Designing a minibinder against uroporphyrin-III C-methyltransferase

A leucine sits on a surface loop of the target, a hydrophobic side chain between a glutamate and a histidine. The site around it, on bacterial uroporphyrin-III C-methyltransferase, also takes in a helical patch of valine and alanines, two helical glutamates and the start of the chain.

Target sequence: MARIELRRIYAPAGENEGFVVLVDRIWPRGISKERAGVDYWAKSIAPSSELRRWFGHIPDRFPEFESRYEHELDENPDVPGFLDLLGGHDRITLVYAAKDELHNNAVVLSAYLASRV

The binder has 92 residues and faces this site with two helices. Its starting sequence is: GDEDVYIDVRGTPADAYATFLQEMRRLMVENPELKPAGEKIYRALRKKAEKFGKKKMKKELPLRFSSPFVDKNGKKKTLYVTVIIEPEKAKQ

Computed backbone of the complex, before any changes:
Amino acid sequence: MARIELRRIYAPAGENEGFVVLVDRIWPRGISKERAGVDYWAKSIAPSSELRRWFGHIPDRFPEFESRYEHELDENPDVPGFLDLLGGHDRITLVYAAKDELHNNAVVLSAYLASRV
Amino acid sequence: GDEDVYIDVRGTPADAYATFLQEMRRLMVENPELKPAGEKIYRALRKKAEKFGKKKMKKELPLRFSSPFVDKNGKKKTLYVTVIIEPEKAKQ
Repeated sequence: MARIELRRIYAPAGENEGFVVLVDRIWPRGISKERAGVDYWAKSIAPSSELRRWFGHIPDRFPEFESRYEHELDENPDVPGFLDLLGGHDRITLVYAAKDELHNNAVVLSAYLASRV
Repeated sequence: GDEDVYIDVRGTPADAYATFLQEMRRLMVENPELKPAGEKIYRALRKKAEKFGKKKMKKELPLRFSSPFVDKNGKKKTLYVTVIIEPEKAKQ
């Protein structure tokens, strides 16, 4: 099974991160593409803009955010192709911009992917 | 098979939380009988993680959870989960 790690994109990159995937819908402010070290921008996999704005990174909303984002992933036609892309890699690092490292979309996505890749 | 089930993870708050979620999801694929116990512990861990996001930690914090389950043979067993939350490094 693939190893899935998470990193805030503004934190220093680790060694040997494997395939680096940005999982936010909006490109991070202040990060050039050359400096980011992102191998793939999974924009269409990120939460919808409506869900992201509703969540607003409010921790009390995280359980509902988690359920709603998983539902979006279950119905997202781009997910099967994304899973195929990930299946070619034994190590994956999901990168995200949110300051809250516990209550964010990358955490939800990583758990969703763990049983599927 | 006749023994209780143990999950042990360690890391900074974000790493440990994500690692537990991933390992539990993988385990439940092969052992669907663990799903109710895993979900119960997952909810408890999420609640605790929300509290830790509000405080800076100075030492490791072991979190321990358990939940009963019935294995595929109908025997009562326990899922034990230990999550050791490590403090964040200074250069984070």

Each design mutates the current lead, meaning the best binder so far. All structures and outcomes here come from a structural model, so they are plausible predictions that no experiment has checked.

What does Q22→Y do in the binder's first helix?

Result: Predicted affinity falls sharply. The glutamine hydrogen-bonds to the backbone of target I4 and rests against target S110 and A114. With tyrosine, the model cannot place the binder reliably, perhaps because the ring is too bulky to reproduce that fit.

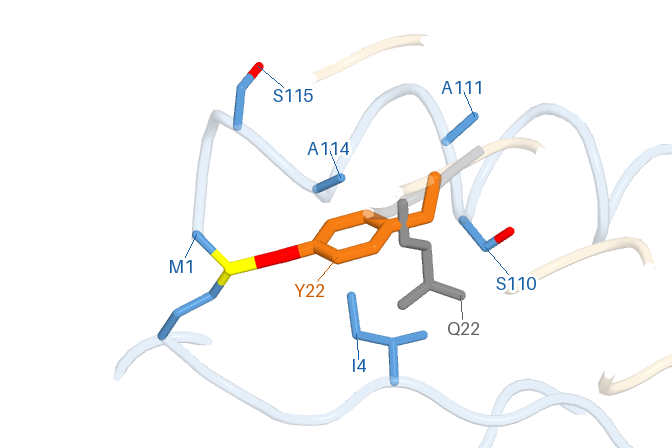
Q22→Y near target I4, S110 and A114, with the old side chain gray, the new one orange and target residues blue. In every panel, a dashed line is a polar contact in that particular model; only those that persist from model to model count as bonds in the text.

What happens when Y17→V, Y42→E and K91→A are combined?

Result: A large predicted loss, with no dependable binding arrangement. Binder Y17, in the first helix, had covered target F62, L102 and V107, while Y42, in the second, had hydrogen-bonded to target E66. Binder loop residue K91 had no steady partner. Lost packing or repulsion between glutamates could each be responsible.

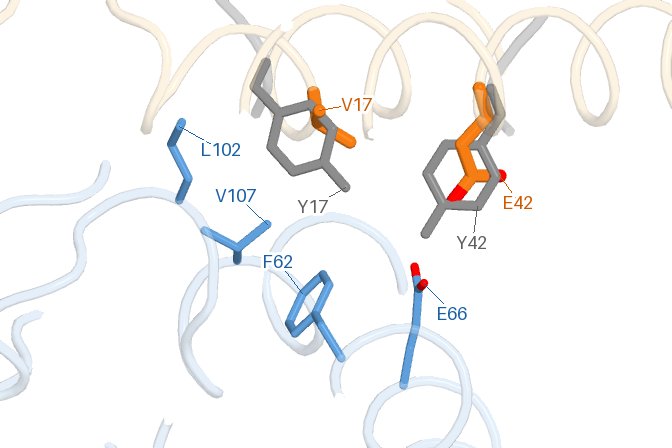
Y17→V and Y42→E laid onto the earlier pose, with target F62, E66, L102 and V107.

How does the charge reversal R25→E fare in the first helix?

Result: The calculation strongly disfavors it. The arginine forms a salt bridge with target E70 and touches target A111, though it also lies near the target's positive R116. The glutamate variant has no clear docking position, plausibly because E70 repels it.

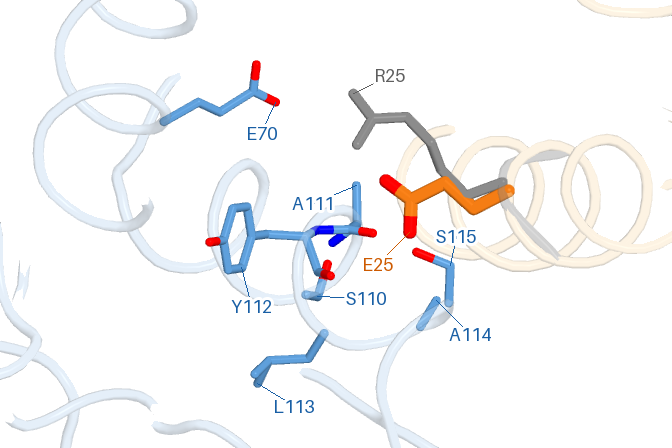
R25→E laid onto the earlier pose, near target E70 and A111.

What about the opposite reversal, E50→K, in the second helix?

Result: The modelled interaction gets weaker. The glutamate lies against target H103 and near the like charge of target D60. Lysine might seem a better neighbour for that acid, yet the binder's placement becomes uncertain, and the contacts do not explain why.

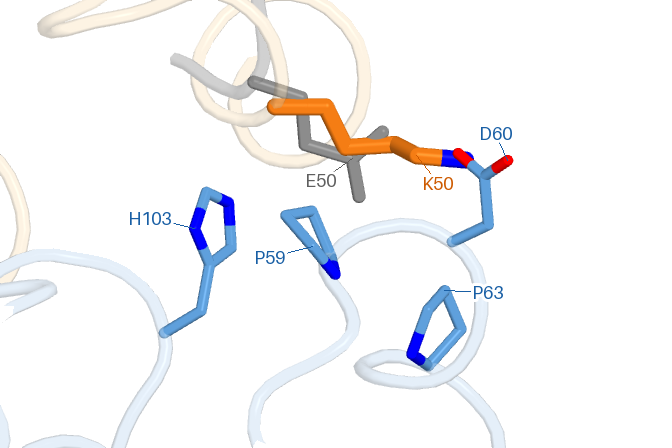
E50→K laid onto the earlier pose, near target D60 and H103.

What follows from A18→V in the first helix?

Result: Predicted affinity rises sharply, and this design becomes the current lead. Alanine only grazes target L6, whereas valine packs against both L6 and target V107, probably filling a hydrophobic gap. Binder A49 and E50 also gain contact with target L102. E50 is no longer close to target D60, and binder R46 loses contact with target P63.

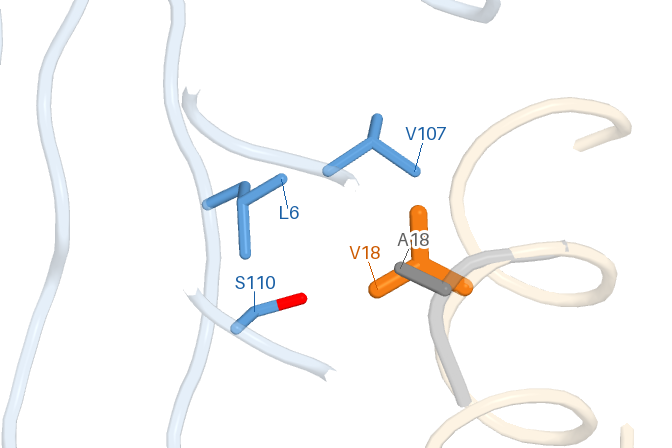
A18→V with target L6, V107 and S110.

How does the first helix respond to A14→N?

Result: The modelled interaction gets much weaker. Alanine sits against target E101, and with asparagine no reliable complex emerges. There may be too little room beside the target loop for a larger, polar group.

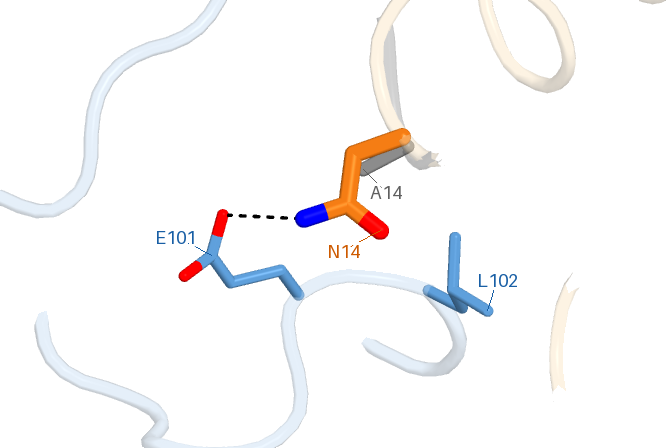
A14→N with target E101 and L102.

What does A14→G do at the same position?

Result: Predicted affinity falls. Glycine gives up the packing against target E101 and only brushes target L102. Alanine seems to offer a useful compromise, being small while still supplying a methyl group and supporting the helix.

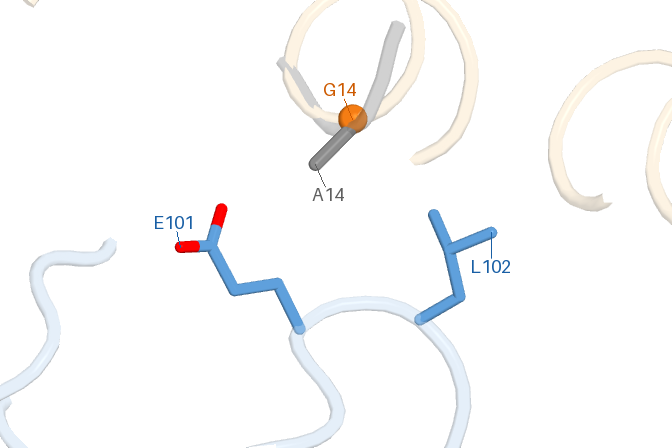
A14→G with target E101 and L102.

What is the joint effect of P13→A, G53→M and E88→K?

Result: A predicted gain, and all three mutations enter the current lead. In the second helix, methionine reaches target E101 and L102, where glycine had no steady contact. In a binder loop, lysine replaces an acid near target E101, though it hardly touches that residue. In the first helix, alanine loses proline's faint contact with target L102. Added packing and reduced repulsion are both plausible causes, but no mutation is tested alone.

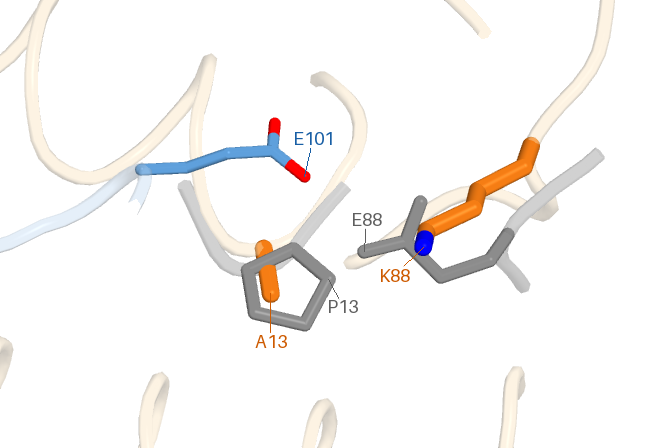
E88→K and P13→A with target E101.

What happens when Y17→H exchanges one ring for another?

Result: It is heavily disfavored by the calculation. In the current lead, tyrosine hydrogen-bonds to the backbone of target L102 and packs against that leucine and target V107. Histidine leaves the docking unresolved. Its shorter, more polar ring probably cannot do both jobs.

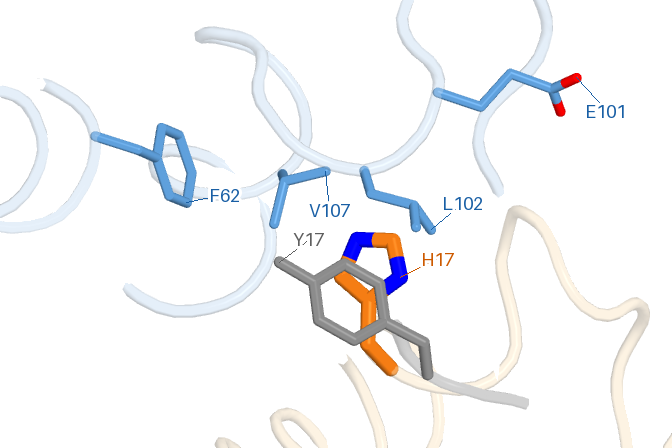
Y17→H laid onto the earlier pose, with target F62, L102 and V107.

How do Q22→M, A49→K and E50→R fare together?

Result: Predicted affinity drops steeply, and the model settles on no convincing complex. Methionine cannot supply glutamine's hydrogen bond to target I4. The second-helix mutations put long, positive side chains where alanine touched target L102 and glutamate touched target L102 and H103. Any of the three could contribute.

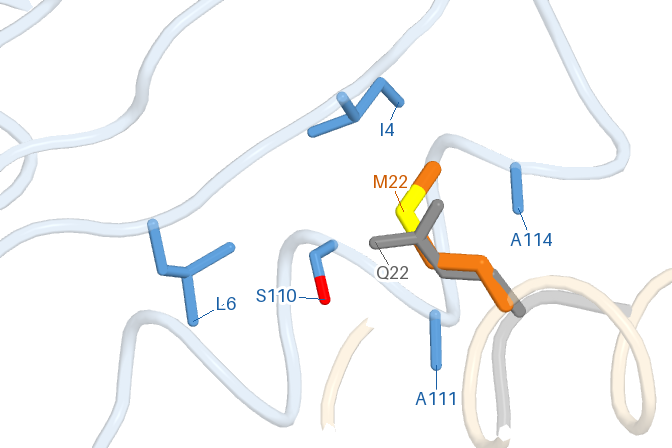
Q22→M laid onto the earlier pose, near target I4, S110 and A114.

What does Y42→K change in the second helix?

Result: The modelled interaction gets stronger, so the current lead now carries K42. Tyrosine's hydrogen bond and packing with target E66 give way to a salt bridge, suggesting that this acid prefers a positive partner. The gain comes although binder Q22 loses contact with target S110 and binder R26 loses its hydrogen bond to the backbone of target A2.

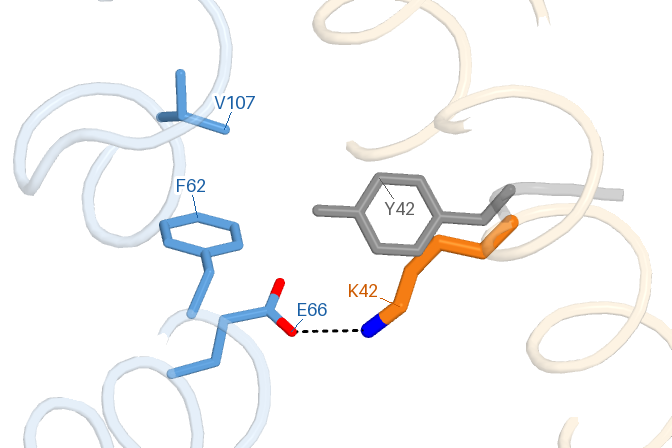
Y42→K with target F62, E66 and V107.

What comes of A49→V, further along that helix?

Result: Predicted affinity holds about level, and the current lead keeps alanine. Both side chains rest on target L102, and valine's extra carbons find no new partner.

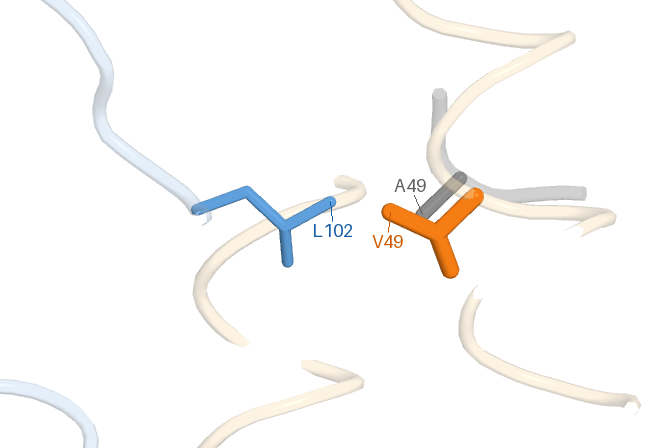
A49→V with target L102.

How does a design with Q22→Y, R25→K and K91→E compare?

Result: It brings a large predicted loss. Tyrosine lies against target R3 and A114 but lacks the hydrogen bond to target I4. Lysine preserves the salt bridge to target E70, while glutamate loses a contact that binder K91 now makes with target P12. New contacts from binder T19 to target R3 and from binder V29 to target S115 evidently do not compensate.

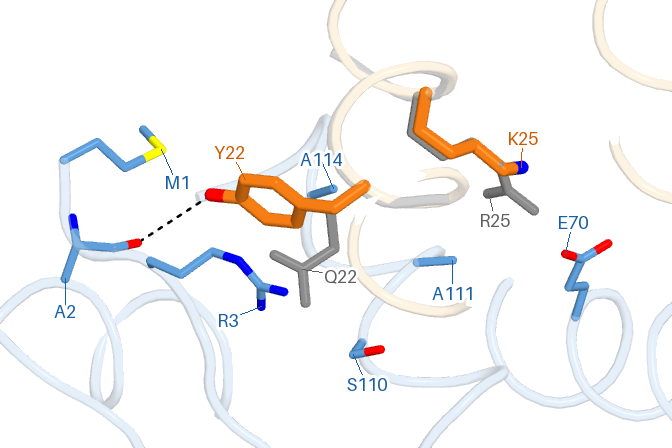
Q22→Y and R25→K with target R3, E70, A111 and A114.

What does Q22→Y do alone in the current lead?

Result: The modelled interaction is far weaker, so this mutation could account for the previous outcome by itself. Tyrosine trades the backbone hydrogen bond at target I4 for one at target A2, and touches target R3 and A114. Binder T19 and R25 add hydrogen bonds to target R3 and A111, respectively. Glutamine's particular fit appears to matter more than these additions.

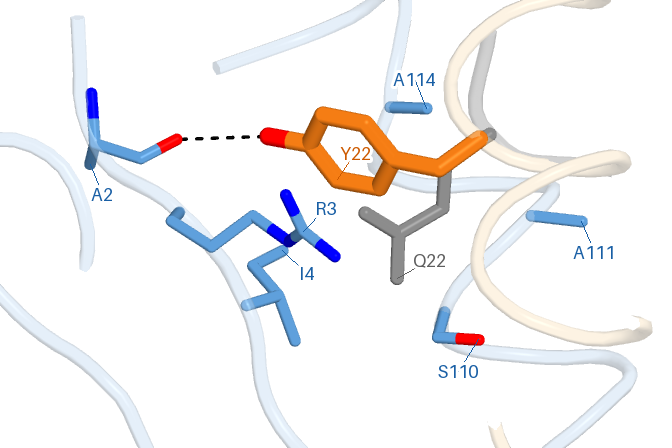
Q22→Y with target A2, R3, I4 and A114.

What is the effect of introducing a hydroxyl with A49→T?

Result: The calculation is essentially indifferent, and the current lead stands. Threonine contacts target L102 as alanine and valine do, suggesting tolerance for modest changes in size and polarity.

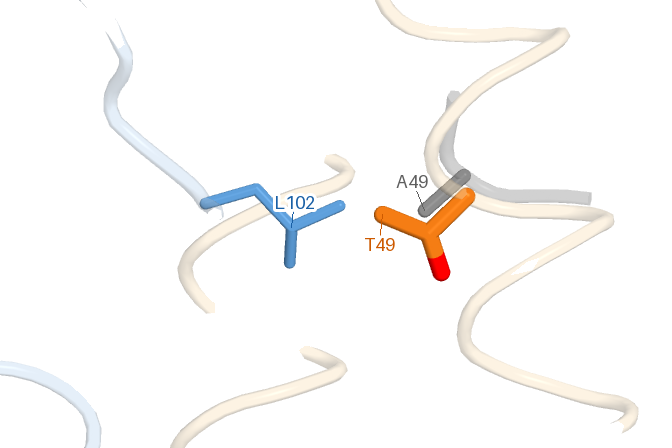
A49→T with target L102.

What happens when L21→Y, R25→Y and K42→H add rings to both helices?

Result: A predicted loss. Binder Y21 keeps leucine's contact with target A111, reaches target V107 and hydrogen-bonds to target E66. Binder Y25 lies on target A111 and Y112 without the salt bridge to target E70, and binder H42 scarcely reaches E66, losing that bridge too. Binder Q22 and R26 gain contacts, but binder Y17 parts from target V107, and binder E50 from target H103. The rings may disturb neighbouring interactions, though their effects cannot be separated.

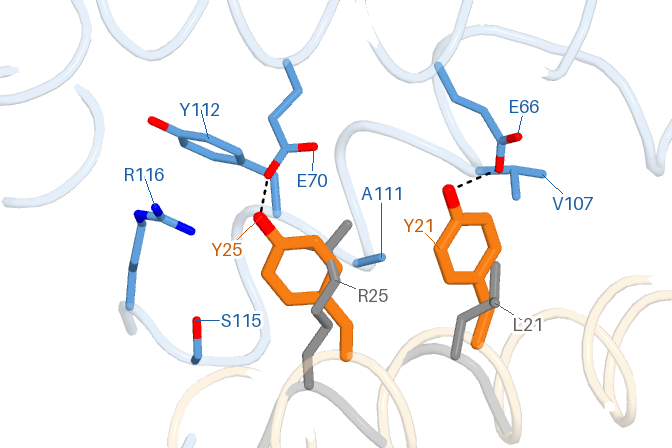
R25→Y and L21→Y with target E66, E70, V107, A111 and Y112.

What does shortening a side chain with R25→A do?

Result: Predicted affinity is about unchanged, and the current lead keeps arginine. Alanine loses the salt bridge to target E70 and only skims target A111 and S115, while binder M53 picks up contact with target E101. Relief from repulsion by target R116 may offset the missing bridge. The loss with R25→E therefore more likely reflects the added acid than the absent arginine.

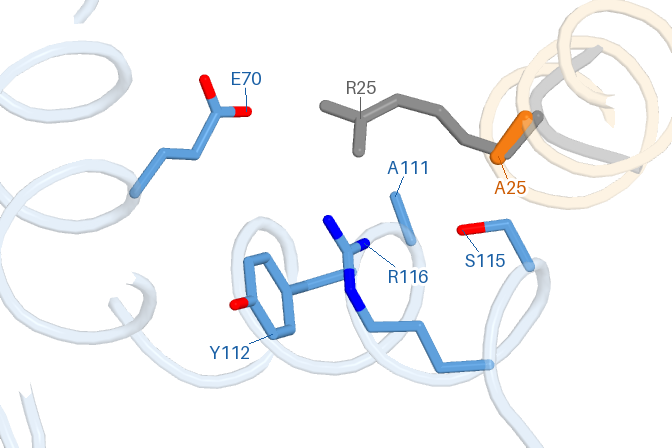
R25→A with target E70, A111, S115 and R116.

The best design overall carries P13→A, A18→V, Y42→K, G53→M and E88→K, for a large predicted gain over the start. Its sequence is: GDEDVYIDVRGTAADAYVTFLQEMRRLMVENPELKPAGEKIKRALRKKAEKFMKKKMKKELPLRFSSPFVDKNGKKKTLYVTVIIEPKKAKQ

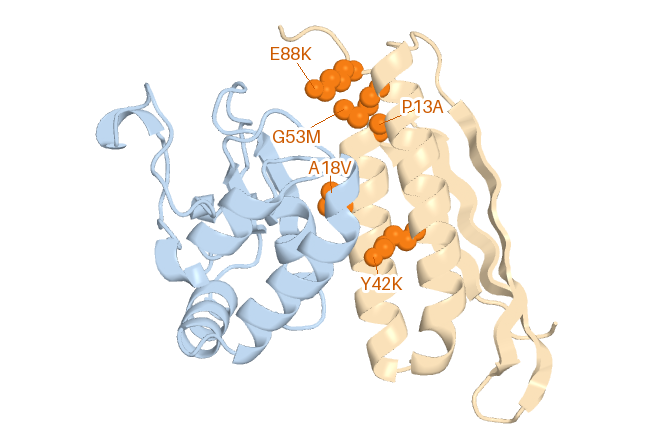
The final complex, with the target pale blue, the binder pale orange and side chains that differ from the start as orange spheres.

Against this target, the predictions favor a closely fitted first helix. It has alanine at binder position 14 against target E101, tyrosine at 17 over target L102 and V107, valine at 18 against target L6 and V107, and glutamine at 22 bonded to the backbone of target I4. Binder L21 and R26 extend this face to target A111 and A114, although neither is varied alone.

Around that core, the calculation favors lysine at binder position 42, which joins binder R46 in pairing with target E66, and prefers glutamate to lysine at 50, beside target H103. Binder M53 covers target L102, and binder K88 forms a salt bridge with target E101 in the final model, but these are favored only as a group with A13. Binder position 49 accepts alanine, valine or threonine, and 25 accepts arginine or alanine. The predictions argue against asparagine or glycine at 14, histidine at 17, tyrosine at 22 and glutamate at 25.